Target, the quinol monooxygenase YgiN from Actinomycetes: MTVDRGQWTLLEAQPGKGDVLAEFLRECHGLAASETGTVAWLALRLSETTFGLLATFQGEPARRVHLAGAIPAGIAHAAGELLAGEPDSRPVDILGAT

Starting antibody Fv: VH: DVQLQESGPGLVKPSQSLSLTCSVTGYSVTSGYFWNWIRQFPGNKLEWMGYIIFFGFTNYNPSLKNRVSITRDTSKNQFFLKLNSVTAEDTARYYCTRINADSSYWGQGTLVTVSA VL: DIVMTQSQKFMSTSVGDRVSITCKASQNSDFIVAWYQQKPGQSPKLLIYSETLRATGVPDRFTGSGSGTDFTLTINNMKSEDLADYFCQQQSPKRITFGAGTKLELK

Here is the predicted structure of the unmutated complex.
């Protein structure tokens, strides 16, 4: 099966909330690891307050399963307390993965 | 192995509140997933009532308006349903469930009858 | 809010038949569709998730198809143990909605 679908999400923490957001994302790791159709789930800290999430999938059905799951729901609920604005999330095609 | 078990009174009088407990073993209600209450009416129609997510946030079925609340006790690994101002139309089998997109676990369900 | 409509409440069938149960969503949006089987006295059991993927332990005679607003559960080579109620379900982060169900009966 080819890993050919992804979801890219940018998160901007409220001032002073970068470390809290980082810990929140570390807590999401265990749940991401248990998602059968999610091949990789990477939480990236780009700066003190800017974070990226990359999730990768084998096909579109697996991506849709992830998007209906508890991690996106948790981020949406946490946004008012932790994020400076709404998450910027978009589908991406994976052009190559190793 | 994940198991869910509903408990609570089987008979509730009209205008009172229905309160149910879901006891969970084999997985922590704080570790992931959606923790839901779903009821099944006579005639087999299923209605999702709401969830509490592993972070502690809730969403409810808008058709239940402000009558429903879902809470939890993480130290006992339990979550709860409260449904206010019940009528005979709330007579149903009530299930607690852990649902993710690719898996679901259901309790056996508990029958709640609303009768005078 | 999304309404899931199963237009046939009952379907008569015979062992060995190919049976198709349909479900229509009231709008096309960001949700996934699942199918559940429920036998008398039992809790609902997940058969198909994300429109086409079989849950663990589900025989390959059960297949899901569809996209957009129109979804189908197909049972190939119907067996007597497949007599049950079948529900479609949509799931999004905000909501879960069930169809009213289709009861599969012997002719």

The site is mostly helical. VH meets a largely nonpolar surface that includes Phe24, Cys28, Leu31, Ala70, Ala73 and His77, while VL covers Pro61, Arg64, Val65 and Ala68. Binder residues are marked VH or VL and numbered sequentially along each chain; unmarked residues belong to the target.

Each variant is compared with the template, the best design so far. All structures and all gains, losses and ties are computed, not measured.

## Variant 1: VH A101R

With VH A101R, predicted binding is sharply reduced. VH Ala101, in CDR-H3, packs against Val65, whereas the arginine variant cannot be placed reliably. A long, charged side chain probably fits poorly against this nonpolar spot.

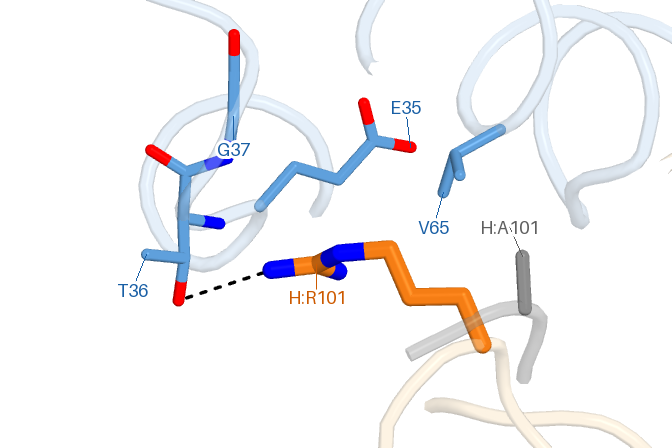
VH A101R near Glu35, Thr36 and Val65, with the old side chain gray, the new one orange and target residues blue. The close-ups each come from a single predicted structure, whose polar contacts are dashed; a bond that most other predictions lack is treated as absent in the text.

## Variant 2: VL E51W

VL E51W is predicted to bind more weakly. VL Glu51, in CDR-L2, forms a salt bridge with Arg64, which neutral, bulky tryptophan cannot reproduce. Losing that pairing is a plausible cause, though the modelled pose is too uncertain to show new contacts.

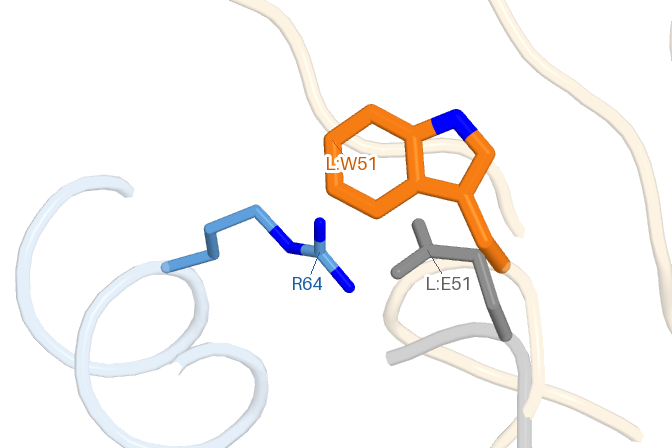
VL E51W beside Arg64.

## Variant 3: VH F57Y

VH F57Y scores above the template and replaces it. In CDR-H2, phenylalanine packs on His77; tyrosine keeps that contact and also reaches Ala78. The hydroxyl seems to extend the ring's coverage of the helix.

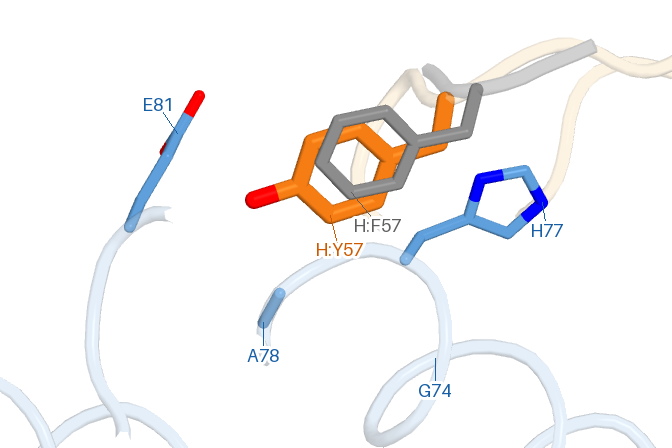
VH F57Y with Gly74, His77, Ala78 and Glu81.

## Variant 4: VH Y33W/Y57N

Predicted binding is essentially unchanged by VH Y33W/Y57N, so the template stays. In CDR-H1, VH Tyr33 packs on Leu31 and hydrogen-bonds to Ser34, while tryptophan lies against Glu35, Val65, Gly69 and Ala70. VH Asn57 holds His77 but not Ala78, and nearby contacts with Cys28, Ala73 and His77 disappear. Gains and losses may cancel.

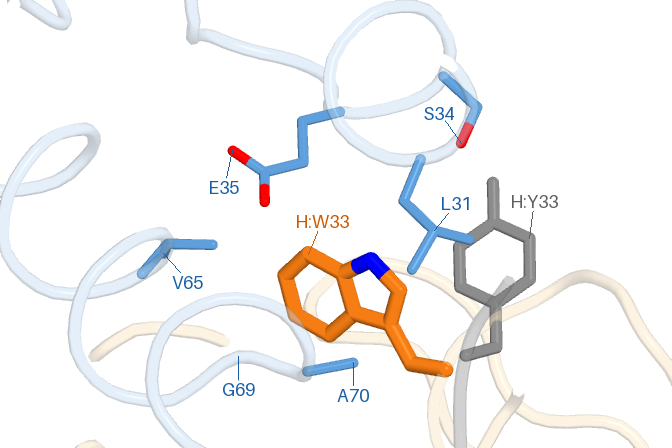
VH Y33W among Leu31, Ser34, Glu35, Val65 and Ala70.

## Variant 5: VH G32I/A101G

VH G32I/A101G is predicted to bind more tightly and becomes the template. VH Gly32, in CDR-H1, only grazes Leu31, whereas isoleucine packs against Cys28, Leu31, Ala70 and Ile71. VH Gly101 gives up most of alanine's contact with Val65. This comparison alone cannot assign the gain to either replacement.

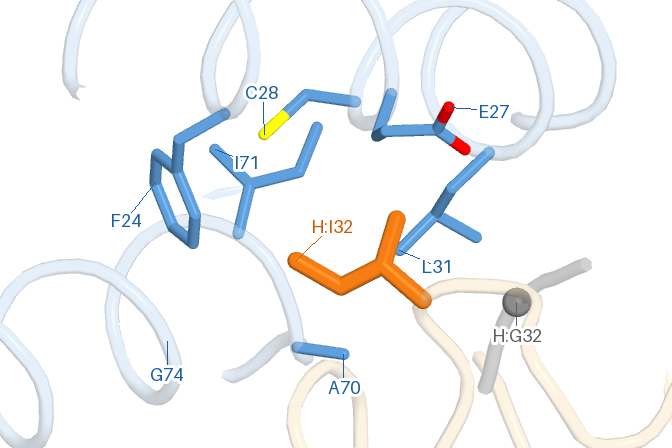
VH G32I with Cys28, Leu31, Ala70 and Ile71.

## Variant 6: VL P93Y

VL P93Y is predicted to be harmless but brings no gain, and is not kept. Proline in CDR-L3 packs on Ala68 and Ala73; tyrosine shifts to Pro72, Ala73 and Ala76, apparently trading one patch for a comparable one.

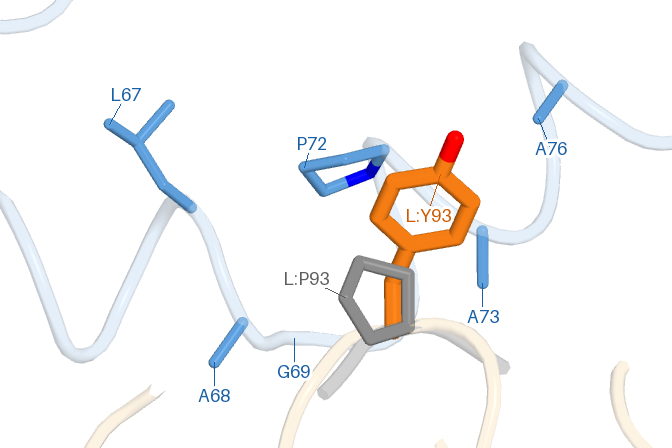
VL P93Y near Ala68, Pro72, Ala73 and Ala76.

## Variant 7: VH I32G

The reversion VH I32G improves predicted binding and is carried forward. Isoleucine's packing goes, as does a hydrogen bond from VL Gln91 to the Ala68 backbone. In exchange, VH Phe55 meets Gly74 and VH Asp102 bonds to the Thr36 backbone. Glycine may let the loops settle better.

The new template differs from variant 3 only by VH A101G, so that replacement accounts for the gain over it, despite making less contact.

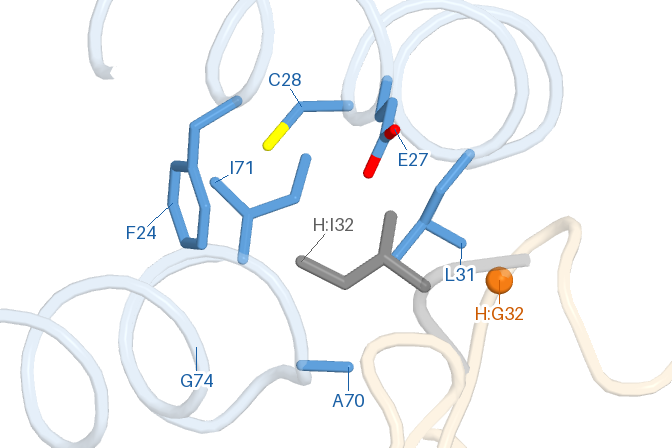
VH I32G with Cys28, Leu31, Ala70 and Ile71.

## Variant 8: VH Y51D

VH Y51D scores below the template. VH Tyr51, in CDR-H2, hydrogen-bonds to His77, while the short aspartate makes no lasting contact. VH Asn59 picks up a bond to His77 without rescuing the variant, suggesting that the tyrosine ring also matters, perhaps as a support for the loop.

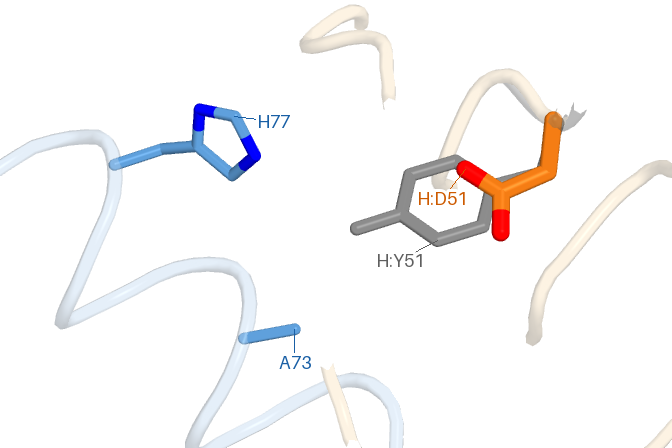
VH Y51D near Ala73 and His77.

## Variant 9: VL P93N

VL P93N leaves predicted binding about level, and the template stands. Asparagine packs on Ala68 and Ala73 just as proline does, so this contact does not appear to need a ring.

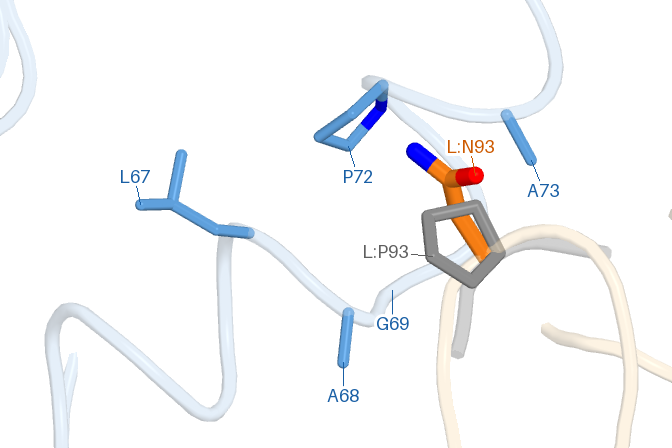
VL P93N beside Ala68 and Ala73.

## Variant 10: VH Y27Q/Y51L

Together, VH Y27Q/Y51L are predicted to be harmful. Glutamine loses the faint CDR-H1 contact with Ser34, and leucine cannot hydrogen-bond to His77. VH Tyr33 shifts from Leu31 toward Ser34, and VH Ile53 gains Ala70, but VH Phe55 leaves Cys28 and Gly74. Either replacement could be disturbing the loops.

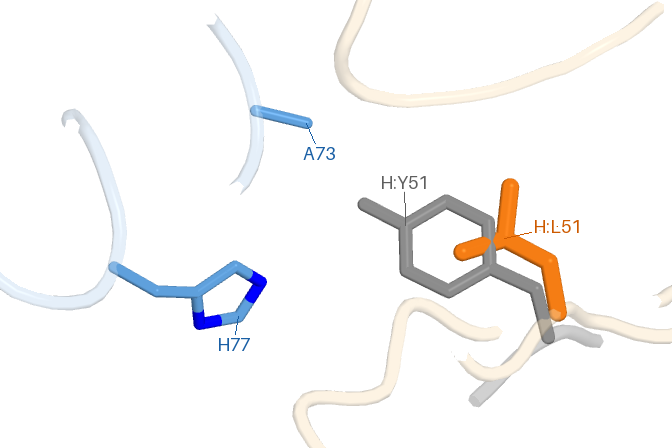
VH Y51L near Ala73 and His77.

## Variant 11: VH Y33G/F55Q

Predicted binding is improved by VH Y33G/F55Q, which becomes the template. Glycine gives up tyrosine's contacts with Leu31 and Ser34 and only brushes Ala70. In CDR-H2, VH Phe55 packs on Phe24, Glu27, Cys28 and Gly74; glutamine keeps Phe24 and hydrogen-bonds to Glu27, an amide being a natural partner for a carboxylate.

VH Phe34 gains Ala68 and VH Ile53 gains Ala70 and Ala73, while the bonds from VH Tyr51 to His77 and VH Asp102 to the Thr36 backbone lapse. The loops appear to reseat, and neither replacement can be credited alone.

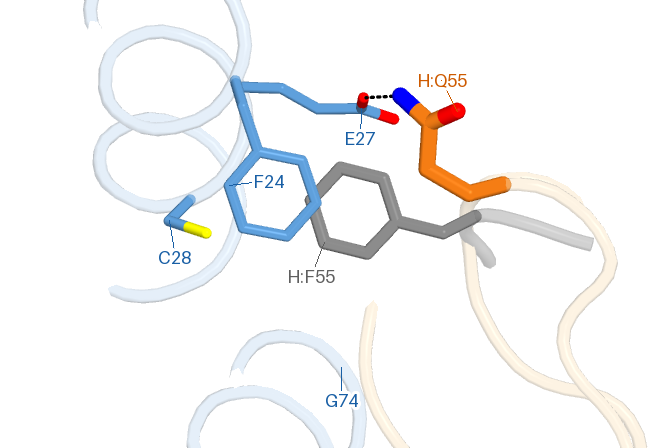
VH F55Q with Phe24, Glu27, Cys28 and Gly74.

## Variant 12: VH S31Y with VL Y49D

Combining VH S31Y and VL Y49D greatly reduces predicted binding. In CDR-H1, tyrosine skims Leu31 much as serine does. The framework residue VL Tyr49 packs on Val65, which aspartate hardly reaches. Putting a charge beside this nonpolar residue is the likelier culprit, and new bonds from VH Asn100 to Ser34 do not compensate.

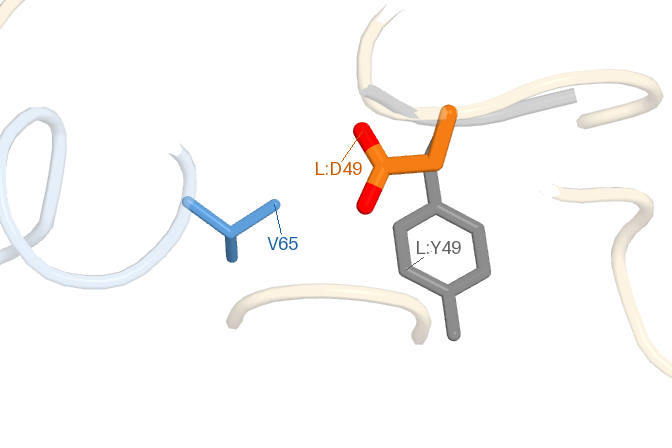
VL Y49D beside Val65.

## Variant 13: VH G32F with VL L53T

VH G32F with VL L53T is predicted to bind more weakly. Phenylalanine adds packing on Leu31 and Glu35, but the shorter threonine in CDR-L2 loses most of leucine's contact with Pro61. VH Tyr51 regains His77, while VH Asp102 loses its bond to Thr36. Bulk at VH 32 may again be unwelcome, though either replacement could be responsible.

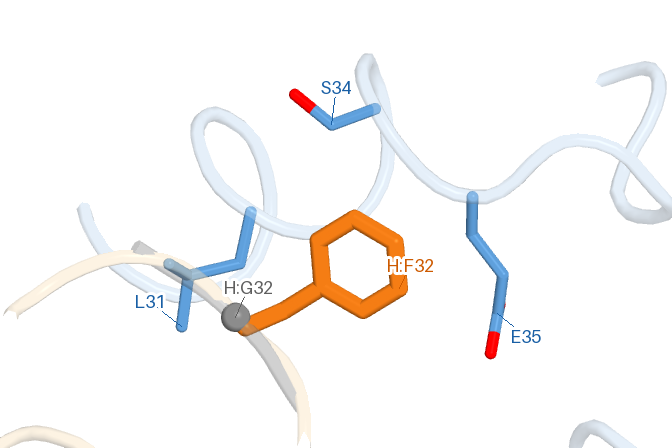
VH G32F with Leu31, Ser34 and Glu35.

## Variant 14: VH Y51G/T58Y

VH Y51G/T58Y scores below the template. Glycine removes what is now only a light touch on Ala73 and His77. At VH 58, where threonine grazes His77, tyrosine bonds to it through the backbone. Other contacts with His77 and Ser34 appear, but VH Phe34 leaves Ala68 and VH Tyr57 leaves Gly74. This is consistent with a supporting role for VH Tyr51.

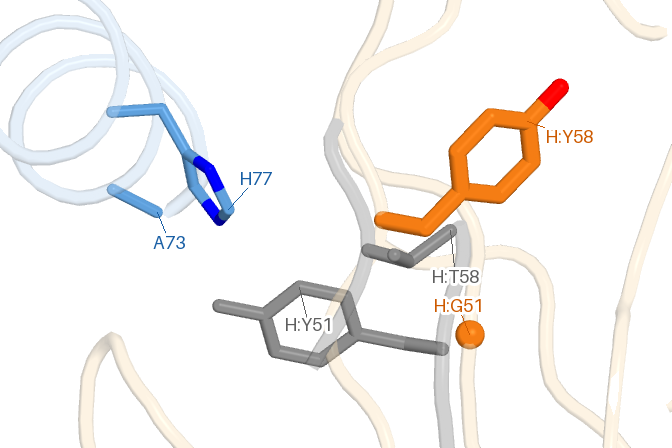
VH Y51G/T58Y near Ala73 and His77.

## Variant 15: VH Y51P/Y57H

Predicted binding falls steeply with VH Y51P/Y57H. Proline makes no stable target contact and may distort the strand leading into CDR-H2. VH Tyr57 spans Phe24, Gly74, His77 and Ala78, of which the smaller histidine retains only His77. VH Phe34 also loses Ala68. Both replacements may contribute.

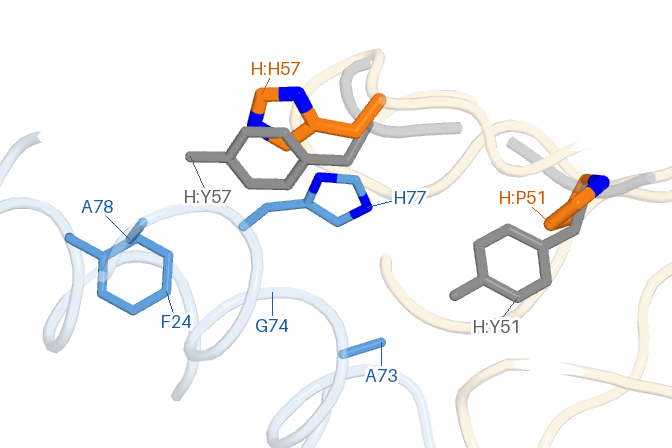
VH Y51P/Y57H with Phe24, Gly74, His77 and Ala78.

## Variant 16: VH F54W/N59F

VH F54W/N59F is predicted to be very harmful. VH Phe54, in CDR-H2, sits among Phe24, Glu27, Cys28, Leu31, Ile71 and Gly74; tryptophan keeps most of these, exchanging Glu27 for Ala70. VH Phe59 packs on His77, which asparagine scarcely meets, and VH Tyr57 loses Phe24. Crowding is possible, but the contacts do not explain so large a drop.

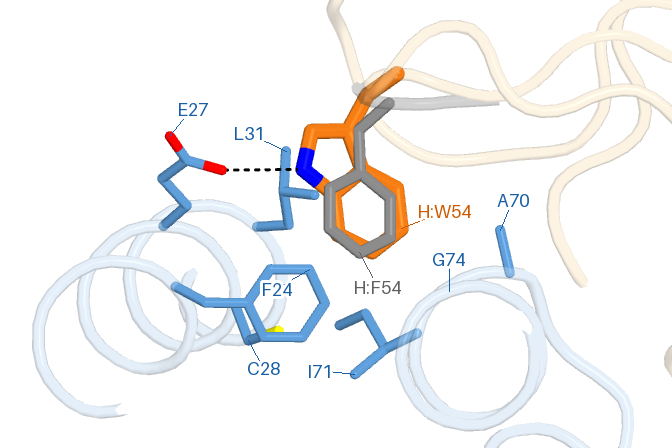
VH F54W among Phe24, Glu27, Cys28, Leu31, Ala70 and Ile71.

## Variant 17: VL F31S/P93N

With VL F31S/P93N, predicted binding is about the same, and neither replacement is adopted. VL 31, in CDR-L1, bonds to Arg64 through its backbone, which serine does as readily as phenylalanine. VL Asn93 again preserves proline's packing on Ala68 and Ala73.

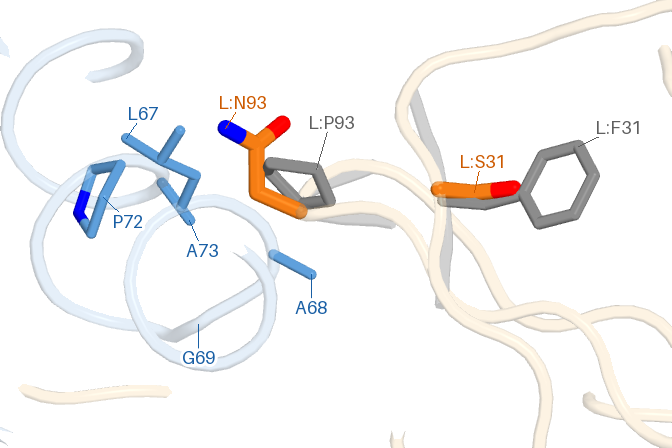
VL F31S/P93N, with Ala68, Pro72 and Ala73 drawn.

## Variant 18: VH I53L

VH I53L reduces predicted binding. Both isomers pack on Ala70 and Ala73, but with leucine VH Phe54 trades Phe24 and Glu27 for Ala70, and VH Phe34 loses Ala68, although VH Tyr51 regains its bond to His77. Isoleucine's branching close to the backbone may help position the neighboring rings.

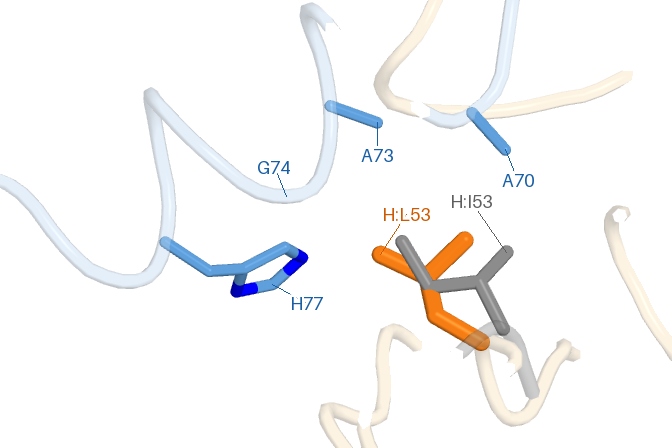
VH I53L with Ala70, Ala73, Gly74 and His77.

## The resulting design

The best design is variant 11, carrying VH Y33G/F55Q/F57Y/A101G and the original VL. It scores far above the starting antibody, and its interface is modelled with confidence.

Final sequence: VH: DVQLQESGPGLVKPSQSLSLTCSVTGYSVTSGGFWNWIRQFPGNKLEWMGYIIFQGYTNYNPSLKNRVSITRDTSKNQFFLKLNSVTAEDTARYYCTRINGDSSYWGQGTLVTVSA VL: DIVMTQSQKFMSTSVGDRVSITCKASQNSDFIVAWYQQKPGQSPKLLIYSETLRATGVPDRFTGSGSGTDFTLTINNMKSEDLADYFCQQQSPKRITFGAGTKLELK

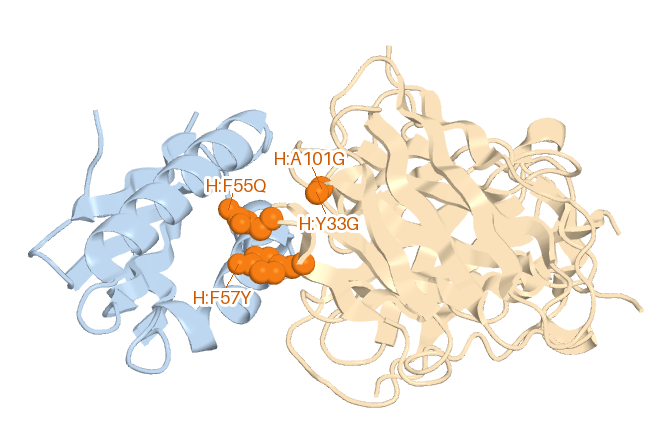
The final complex, with the target pale blue, the binder pale orange and side chains that differ from the start as orange spheres.

## What this target wants

The predictions favor a nonpolar core built around CDR-H2. VH Phe54 occupies the patch around Phe24, Cys28, Leu31 and Ile71, VH Ile53 and VH Phe34 cover Ala70 and Ala73, and VH Tyr57 extends to His77 and Ala78. Isoleucine is preferred to leucine at VH 53, and tyrosine to phenylalanine at VH 57. VH Tyr51 is worth keeping despite its slight contact, since every variant replacing it scores lower.

Around that core, the favored design pairs VL Glu51 with Arg64, VH Gln55 with Glu27 and VH Asp102 with Thr36. It keeps VL Tyr49 on Val65 and VL Leu53 on Pro61, although their replacements are tested only in pairs. VL 31 and VL 93 tolerate the alternatives tried.

Glycine is favored at VH 32 and VH 101, and at VH 33 in combination with VH Gln55. The predictions argue against bulk at VH 32, charged side chains facing Val65 and loss of the Arg64 salt bridge. Added contact alone is a poor guide here, because a larger side chain can gain packing while the design as a whole scores lower.